# Designing a minibinder against Thalassomonas NrdH-redoxin

This site on NrdH-redoxin from Thalassomonas mixes two kinds of chemistry. A tryptophan and several aliphatic side chains lie close to lysine and arginine, and much of the surface is loop, with backbone groups available for hydrogen bonding. An 88-residue helical minibinder has to cover nonpolar surface here while accommodating the polar groups around it. All structures and outcomes below come from prediction, and nothing was measured experimentally.

Target sequence: MNKSLVNSSLYLTAIALITLWSYNAQADERIHARGTYGNYSSFGVTDDLPVVVYTASWCDACTELMAFLQQQKVAFKAVDIGKDPAAARLLKAKHLRSLPVIIIKNTLLQGFSKSTVTRKLRELKPGKL

Starting binder: NSIEQDERDNRELVERILRFLRRYAGGELPPALVRRAYNLIDVLLPARSAKQVRRIVREFFRDNGFEEGFEEFRPELERWLEERARRQ

Structure prediction before any mutation:
């Protein structure tokens, strides 16, 4: 048995598995991170307040998001769906089932990704972060 | 599961809560409390785990003055969670 040929095959197999795993993880992250483009004025976004977040008291990621936005000195409106029945109904009507729901101007995101939120905030006004 | 099925499951949970609270309180519940209970149908939709559902229901009992009653209700909540898990 040629040990060099066997070792090369194991390396190529391992590289392929790592590449496939990395590709699948990156593809899933990119889909999640892209957000949905649209007009979100019905969620409370205005020109003067382009960041609105939908939260709940039981949502740890919501707490983390709000702390991050405060640290970055970003003005935002927080809507607690546990205290605002109309907000809970809005999320139901739009089939938005993951919290937080984050609106940044014309982008809607579900779930908190620090890198995605940072990128979208930069797109609002370069140099204002 | 579809959002409609989850809505039906959540409504069943709310009905169980209200039946329990009527027995626990020994009579009719204030209309405002009944309304707050029905609002849970929508609040529960983004709750992804049994842990989150337990927290929402415990907070509902506590916030409406029934904190001690939650542990008595808990077996009913766990049955509902088990029933929903079998459908998902």
């Amino acid at each position: 048995m040629n040990k060099s040929l066997v070792n090369s095959s194991l390396y190529l197999t391992a590289i392929a598995l790592i590449t496939l795993w990395s590709y699948n993880a990156q593809a899933d992250e990119r889909i999640h991170a892209r957000g949905t483009y649209g007009n979100y004025s019905s969620f409370g976004v205005t020109d003067d307040l382009p960041v609105v977040v939908y939260t709940a008291s039981w949502c740890d990621a919501c707490t983390e998001l709000m702390a991050f936005l405060q640290q970055q000195k970003v003005a935002f409106k927080a809507v607690d769906i546990g205290k605002d029945p109309a907000a809970a109904r809005l999320l139901k009507a739009k089939h938005l089932r993951s919290l937080p729901v984050i609106i940044i101007k014309n982008t809607l995101l579900q779930g908190f990704s620090k890198s995605t939120v940072t990128r979208k905030l930069r797109e609002l006004k370069p140099g204002k972060l | 599961n579809s959002i409609e099925q989850d809505e039906r499951d959540n409504r069943e949970l709310v009905e169980r809560i209200l039946r329990f609270l009527r027995r626990y309180a020994g009579g009719e519940l204030p209309p405002a409390l009944v309304r707050r209970a029905y609002n849970l149908i929508d609040v529960l939709l983004p709750a992804r785990s049994a842990k989150q559902v337990r927290r929402i229901v415990r907070e509902f009992f506590r916030d409406n003055g029934f904190e001690e009653g939650f542990e008595e209700f808990r077996p009913e909540l766990e049955r509902w969670l088990e029933e929903r898990a079998r459908r998902q």

Each variant is built on the best design so far, the parent sequence, and compared with it.

## The end of helix 2 and the following loop

The first substitution is R to P at position 48, in the binder's loop. Once it is made, the binder is predicted to bind far more loosely. R48 only grazes target R97, yet the variant has no reliable docked arrangement. Proline restricts the backbone and removes its NH, so it may distort the loop.

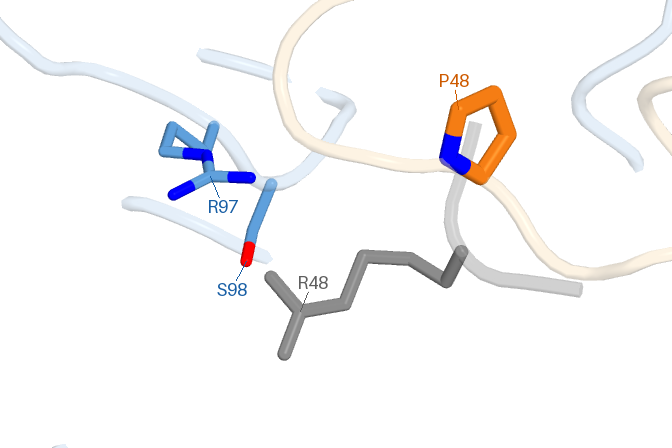
R to P at position 48, overlaid on the earlier pose near target R97 and S98, with the old side chain gray, the new one orange and target residues blue. Throughout, dashed lines are the polar contacts of just the one model drawn; a bond that most other predictions lack is treated as absent in the text.

Next door comes A to S at position 47. This binder is expected to bind much more weakly than the parent. A47 makes only glancing contact with target W58, and with serine the model cannot place the binder confidently. A hydroxyl may suit this spot poorly, but so slight a contact does not explain so large an effect.

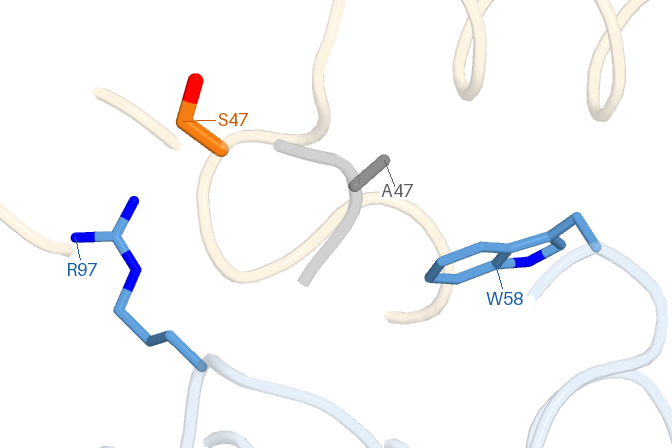
A to S at position 47, overlaid on the earlier pose beside target W58 and R97.

With P to M at position 46, at the end of helix 2, predicted binding strength is far higher. Proline rests on target W58, R97 and L99. Methionine keeps those partners and reaches I81, L91 and L96, suggesting that its long, flexible side chain fills a hydrophobic pocket that proline only covers.

Elsewhere, binder R55 gains a hydrogen bond to the target W58 backbone and binder D63 forms a salt bridge with target K83, while binder I3 eases off target H95. The M46 variant becomes the parent sequence.

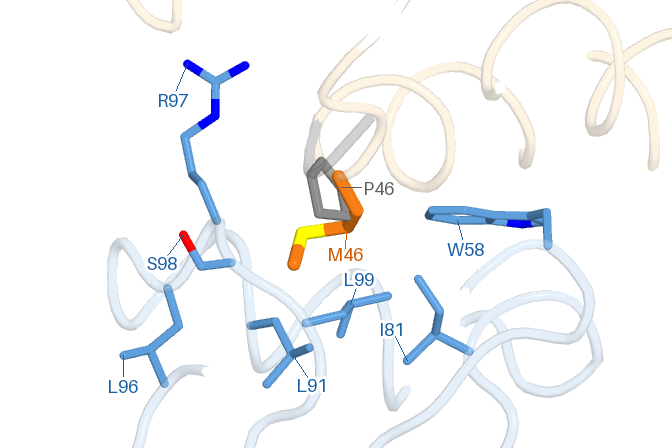
P to M at position 46, among target W58, I81, L91, L96, R97 and L99.

With E to Y at position 7 and M to Y at position 46 installed together, the model predicts a far inferior binder. In helix 1, Y7 scarcely reaches target K92, with which E7 forms a salt bridge. Y46 hydrogen-bonds to target W58 and the backbone of K92 and L96, but no longer packs against W58 or L96.

Binder L45 also loses its backbone hydrogen bond to target R97, and binder R55 loses its bonds to target D60 and the W58 backbone. The missing charge or the rigid ring in the pocket could be responsible. The parent stays.

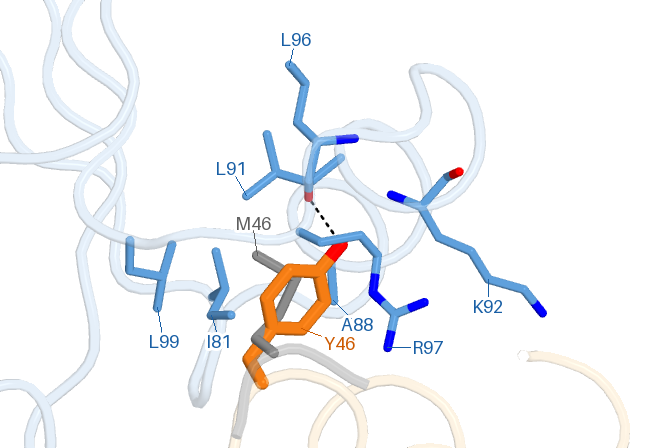
M to Y at position 46, with target I81, L91, K92, L96, R97 and L99.

The binder bearing D to N at position 42 and A to P at position 47 is predicted to engage the target far less tightly, and it has no dependable pose. In the parent, D42 on helix 2 lies against target A88 and K92 and pairs with the lysine's charge. Asparagine cannot make that salt bridge, and proline may strain the loop beside target W58. This variant cannot separate the two effects.

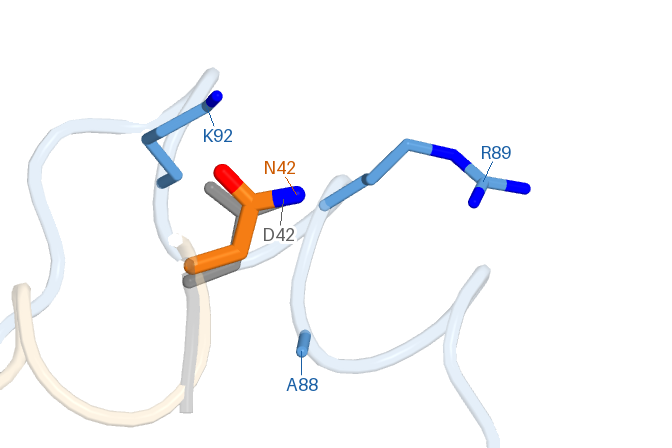
D to N at position 42, overlaid on the earlier pose near target A88, R89 and K92.

Combining M to I at position 46 with Q to E at position 52 gives a binder that underperforms the parent in the prediction. I46 retains target I81, L91, R97 and L99 but lets go of W58 and L96, perhaps because it is shorter and branched. E52, in helix 3, lies on target W58 just as Q52 does. Binder A47 moves onto W58, and binder D63 loses target K83. Poorer pocket filling is plausible, though the added charge may also matter.

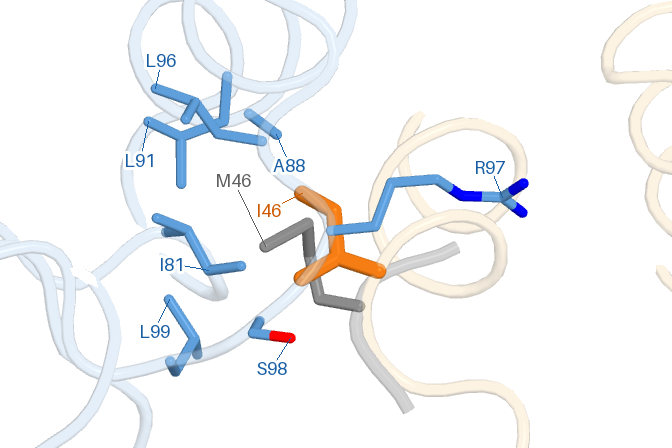
M to I at position 46, surrounded by target I81, L91, L96, R97 and L99.

Once R to Q at position 48 is introduced, the binder is expected to bind about as before. Arginine only brushes target R97 and S98, whereas glutamine hydrogen-bonds to the R97 backbone. The new bond brings no clear benefit, possibly because it replaces bonds to water, and the parent keeps R48.

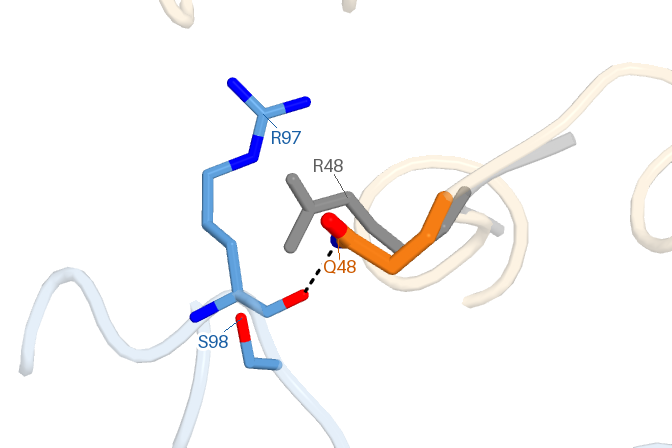
R to Q at position 48, next to target R97 and S98.

## The polar contacts of helices 1 and 3

Helix 1 is altered by D to Y at position 6. This binder is predicted to bind far more weakly than the parent. D6 forms a salt bridge with target R97, which tyrosine hardly reaches. A neutral aromatic ring appears to be a poor replacement for the carboxylate.

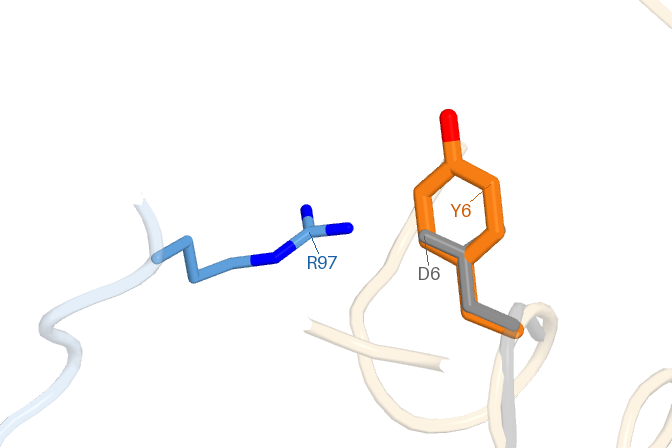
D to Y at position 6, beside target R97.

For D to N at position 6 together with E to M at position 59, computed binding strength is far lower. N6 makes no lasting target contact. In helix 3, M59 trades glutamate's hydrogen bond to target S57 for packing on S57 and W58.

Binder N39 and D63 gain hydrogen bonds to the target I81 backbone and S57, respectively. However, binder M46 slips off target W58 and L96, and binder Q52 also leaves W58. Either substitution could be behind the decline.

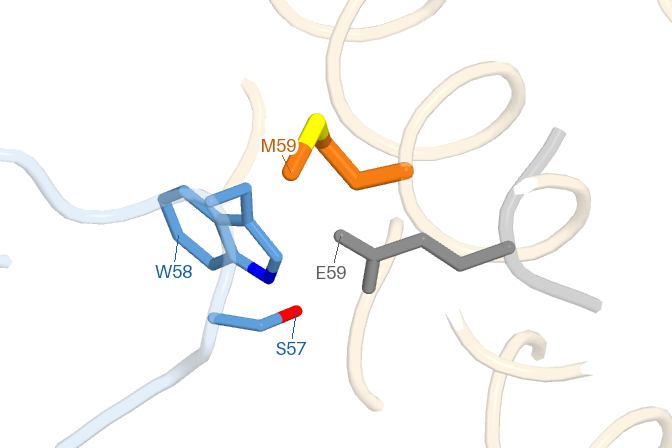
E to M at position 59, with target S57 and W58.

With E to R at position 59 installed alone, the binder is expected to be far inferior. The parent's glutamate hydrogen-bonds to target S57, while the arginine variant finds no convincing pose. Arginine is longer, oppositely charged and unable to accept a hydrogen bond through its side chain, any of which could upset this contact.

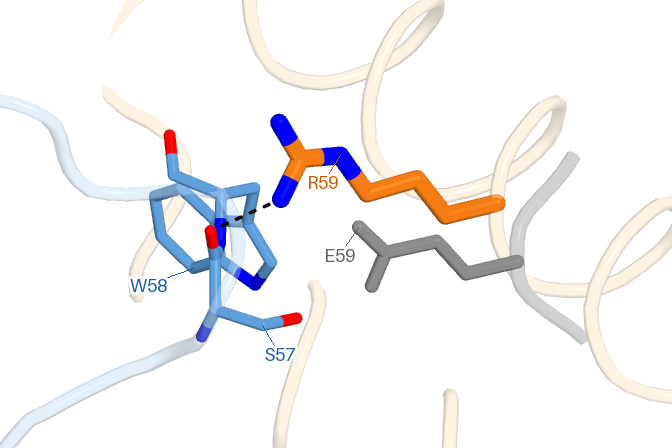
E to R at position 59, near target S57 and W58.

The binder bearing only D to N at position 6 engages the target far less tightly in the model. The salt bridge to target R97 disappears, as does the backbone hydrogen bond from binder L45 to that residue. Asparagine is nearly the same size as aspartate, so this result and the tyrosine both point to a need for negative charge. It also means the earlier paired variant says little about M59 itself.

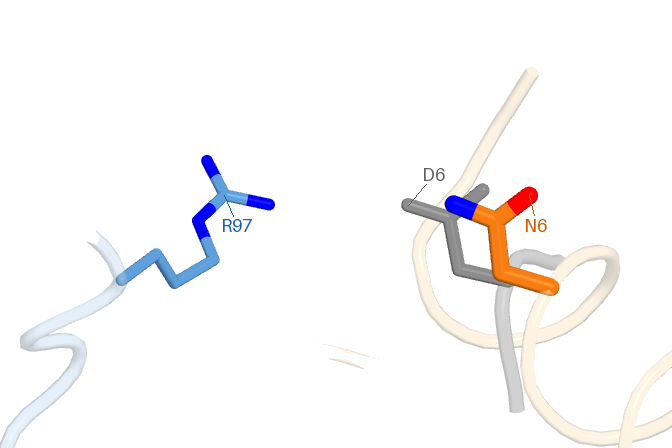
D to N at position 6, facing target R97.

## Along helix 2

The variant with M to Q at position 46 is predicted to underperform the parent. Glutamine still lies against target I81, L91, R97 and L99 and hydrogen-bonds to the L96 backbone. It gives up packing on W58 and L96, and binder R55 loses its bond to the target W58 backbone. With a reach similar to methionine's, the amide is probably too polar for these surroundings.

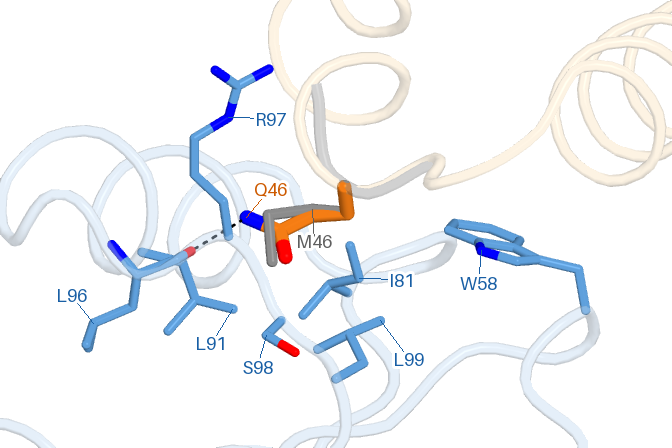
M to Q at position 46, among target W58, I81, L91, L96, R97 and L99.

Once L to A at position 45 and M to L at position 46 are both made, the binder is expected to bind far more loosely, and its placement becomes uncertain. In the parent, L45 rests on target K92 and bonds to R97 through its backbone, while M46 occupies the pocket. Alanine removes most of the former side chain and leucine reshapes the latter, so the loss cannot be assigned to either.

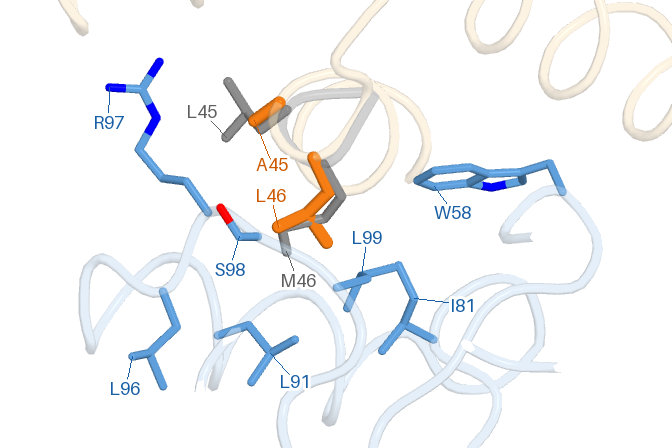
L to A at position 45 and M to L at position 46, with target W58, I81, L91, L96, R97 and L99.

Farther back along the helix comes N to R at position 39. This binder is predicted to bind more weakly than the parent. Both side chains sit on target P85, but the salt bridge from binder D63 to target K83 is lost. Added positive charge may be unwelcome near the target's basic residues, although the local contact shows no such problem.

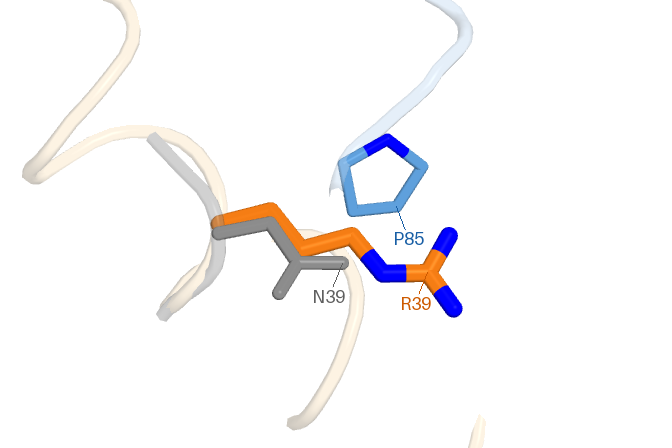
N to R at position 39, against target P85.

For R to E at position 35 combined with R to Q at position 48, predicted binding strength is higher. Neither arginine nor glutamate at 35 contacts the target consistently. Q48 again bonds to the target R97 backbone, and binder D63 loses its salt bridge with target K83.

Since Q48 alone is about level with the parent, E35 probably contributes, either by itself or in combination. The contacts do not explain the gain, but a less positive binder may better suit this basic surface. Both substitutions enter the parent sequence.

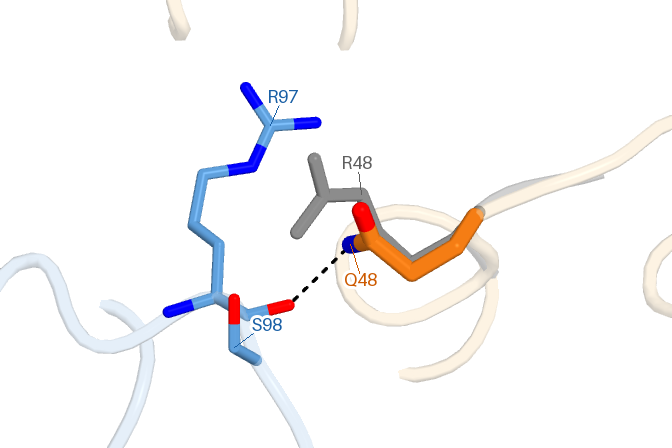
R to Q at position 48, alongside target R97 and S98.

## Around target K92

With I to M at position 3 installed, the model predicts a superior binder. In the parent, I3 on helix 1 only skims target K92 and R97. Methionine settles against both and against H95, probably because its extra reach covers the histidine ring and the nonpolar stems of the two basic side chains. M3 is carried forward.

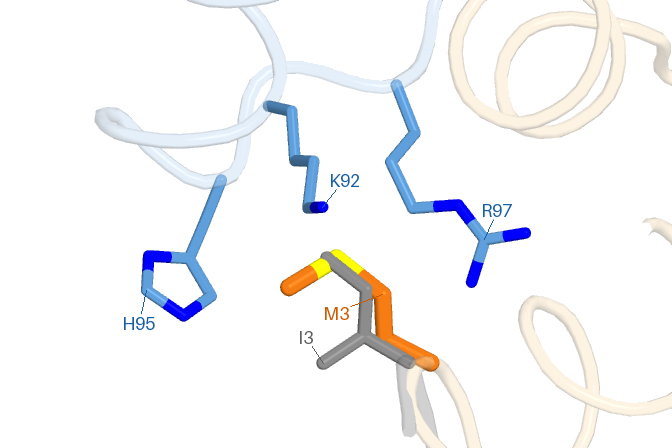
I to M at position 3, with target K92, H95 and R97.

The binder bearing D to Q at position 42 is predicted to engage the target far less tightly. Glutamine stays on target A88 but loses both the packing and the salt bridge with K92. A short, charged side chain seems to be needed here, which is also consistent with the earlier variant containing N42. The parent keeps D42.

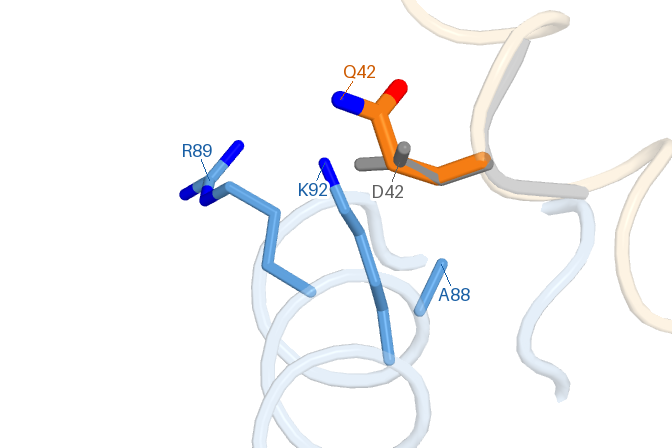
D to Q at position 42, near target A88, R89 and K92.

## What the target wants from a binder

The best design carries M3, E35, M46 and Q48. It has a confidently modelled interface and is predicted to bind far better than the starting binder.

Final binder: NSMEQDERDNRELVERILRFLRRYAGGELPPALVERAYNLIDVLLMAQSAKQVRRIVREFFRDNGFEEGFEEFRPELERWLEERARRQ

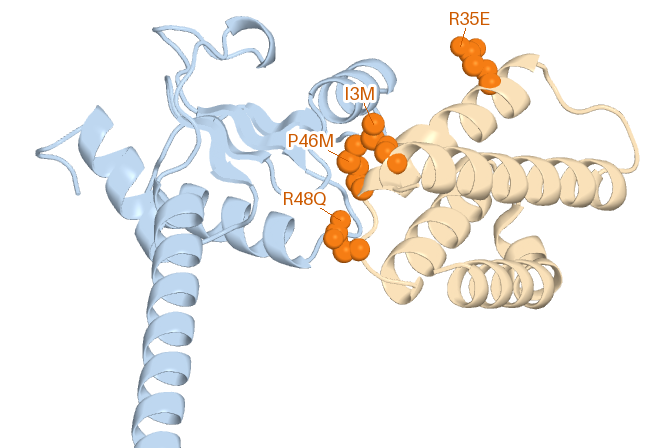
The final complex, with the target pale blue, the binder pale orange and side chains that differ from the start as orange spheres.

The predictions favor a long, flexible, nonpolar side chain at binder position 46, reaching among target W58, I81, L91 and L99. Methionine does best of those tried, and it also helps at position 3, against target K92, H95 and R97.

Around that packing, they favor acids: D6 for target R97, D42 for target K92 and E59 for target S57. Binder E7 and L45 also contact K92, though neither is tested alone. Binder V43, Q52, R55 and I56 cover target W58, and R55 also pairs with target D60. The loop does best with A47 and accepts Q48, which accompanies E35 in the best design.

The changes to avoid, by these predictions, are neutralizing position 6 or 42, putting arginine at 39 or 59, and placing serine at 47 or proline at 48. At position 46, they argue against giving up nonpolar packing for an extra hydrogen bond.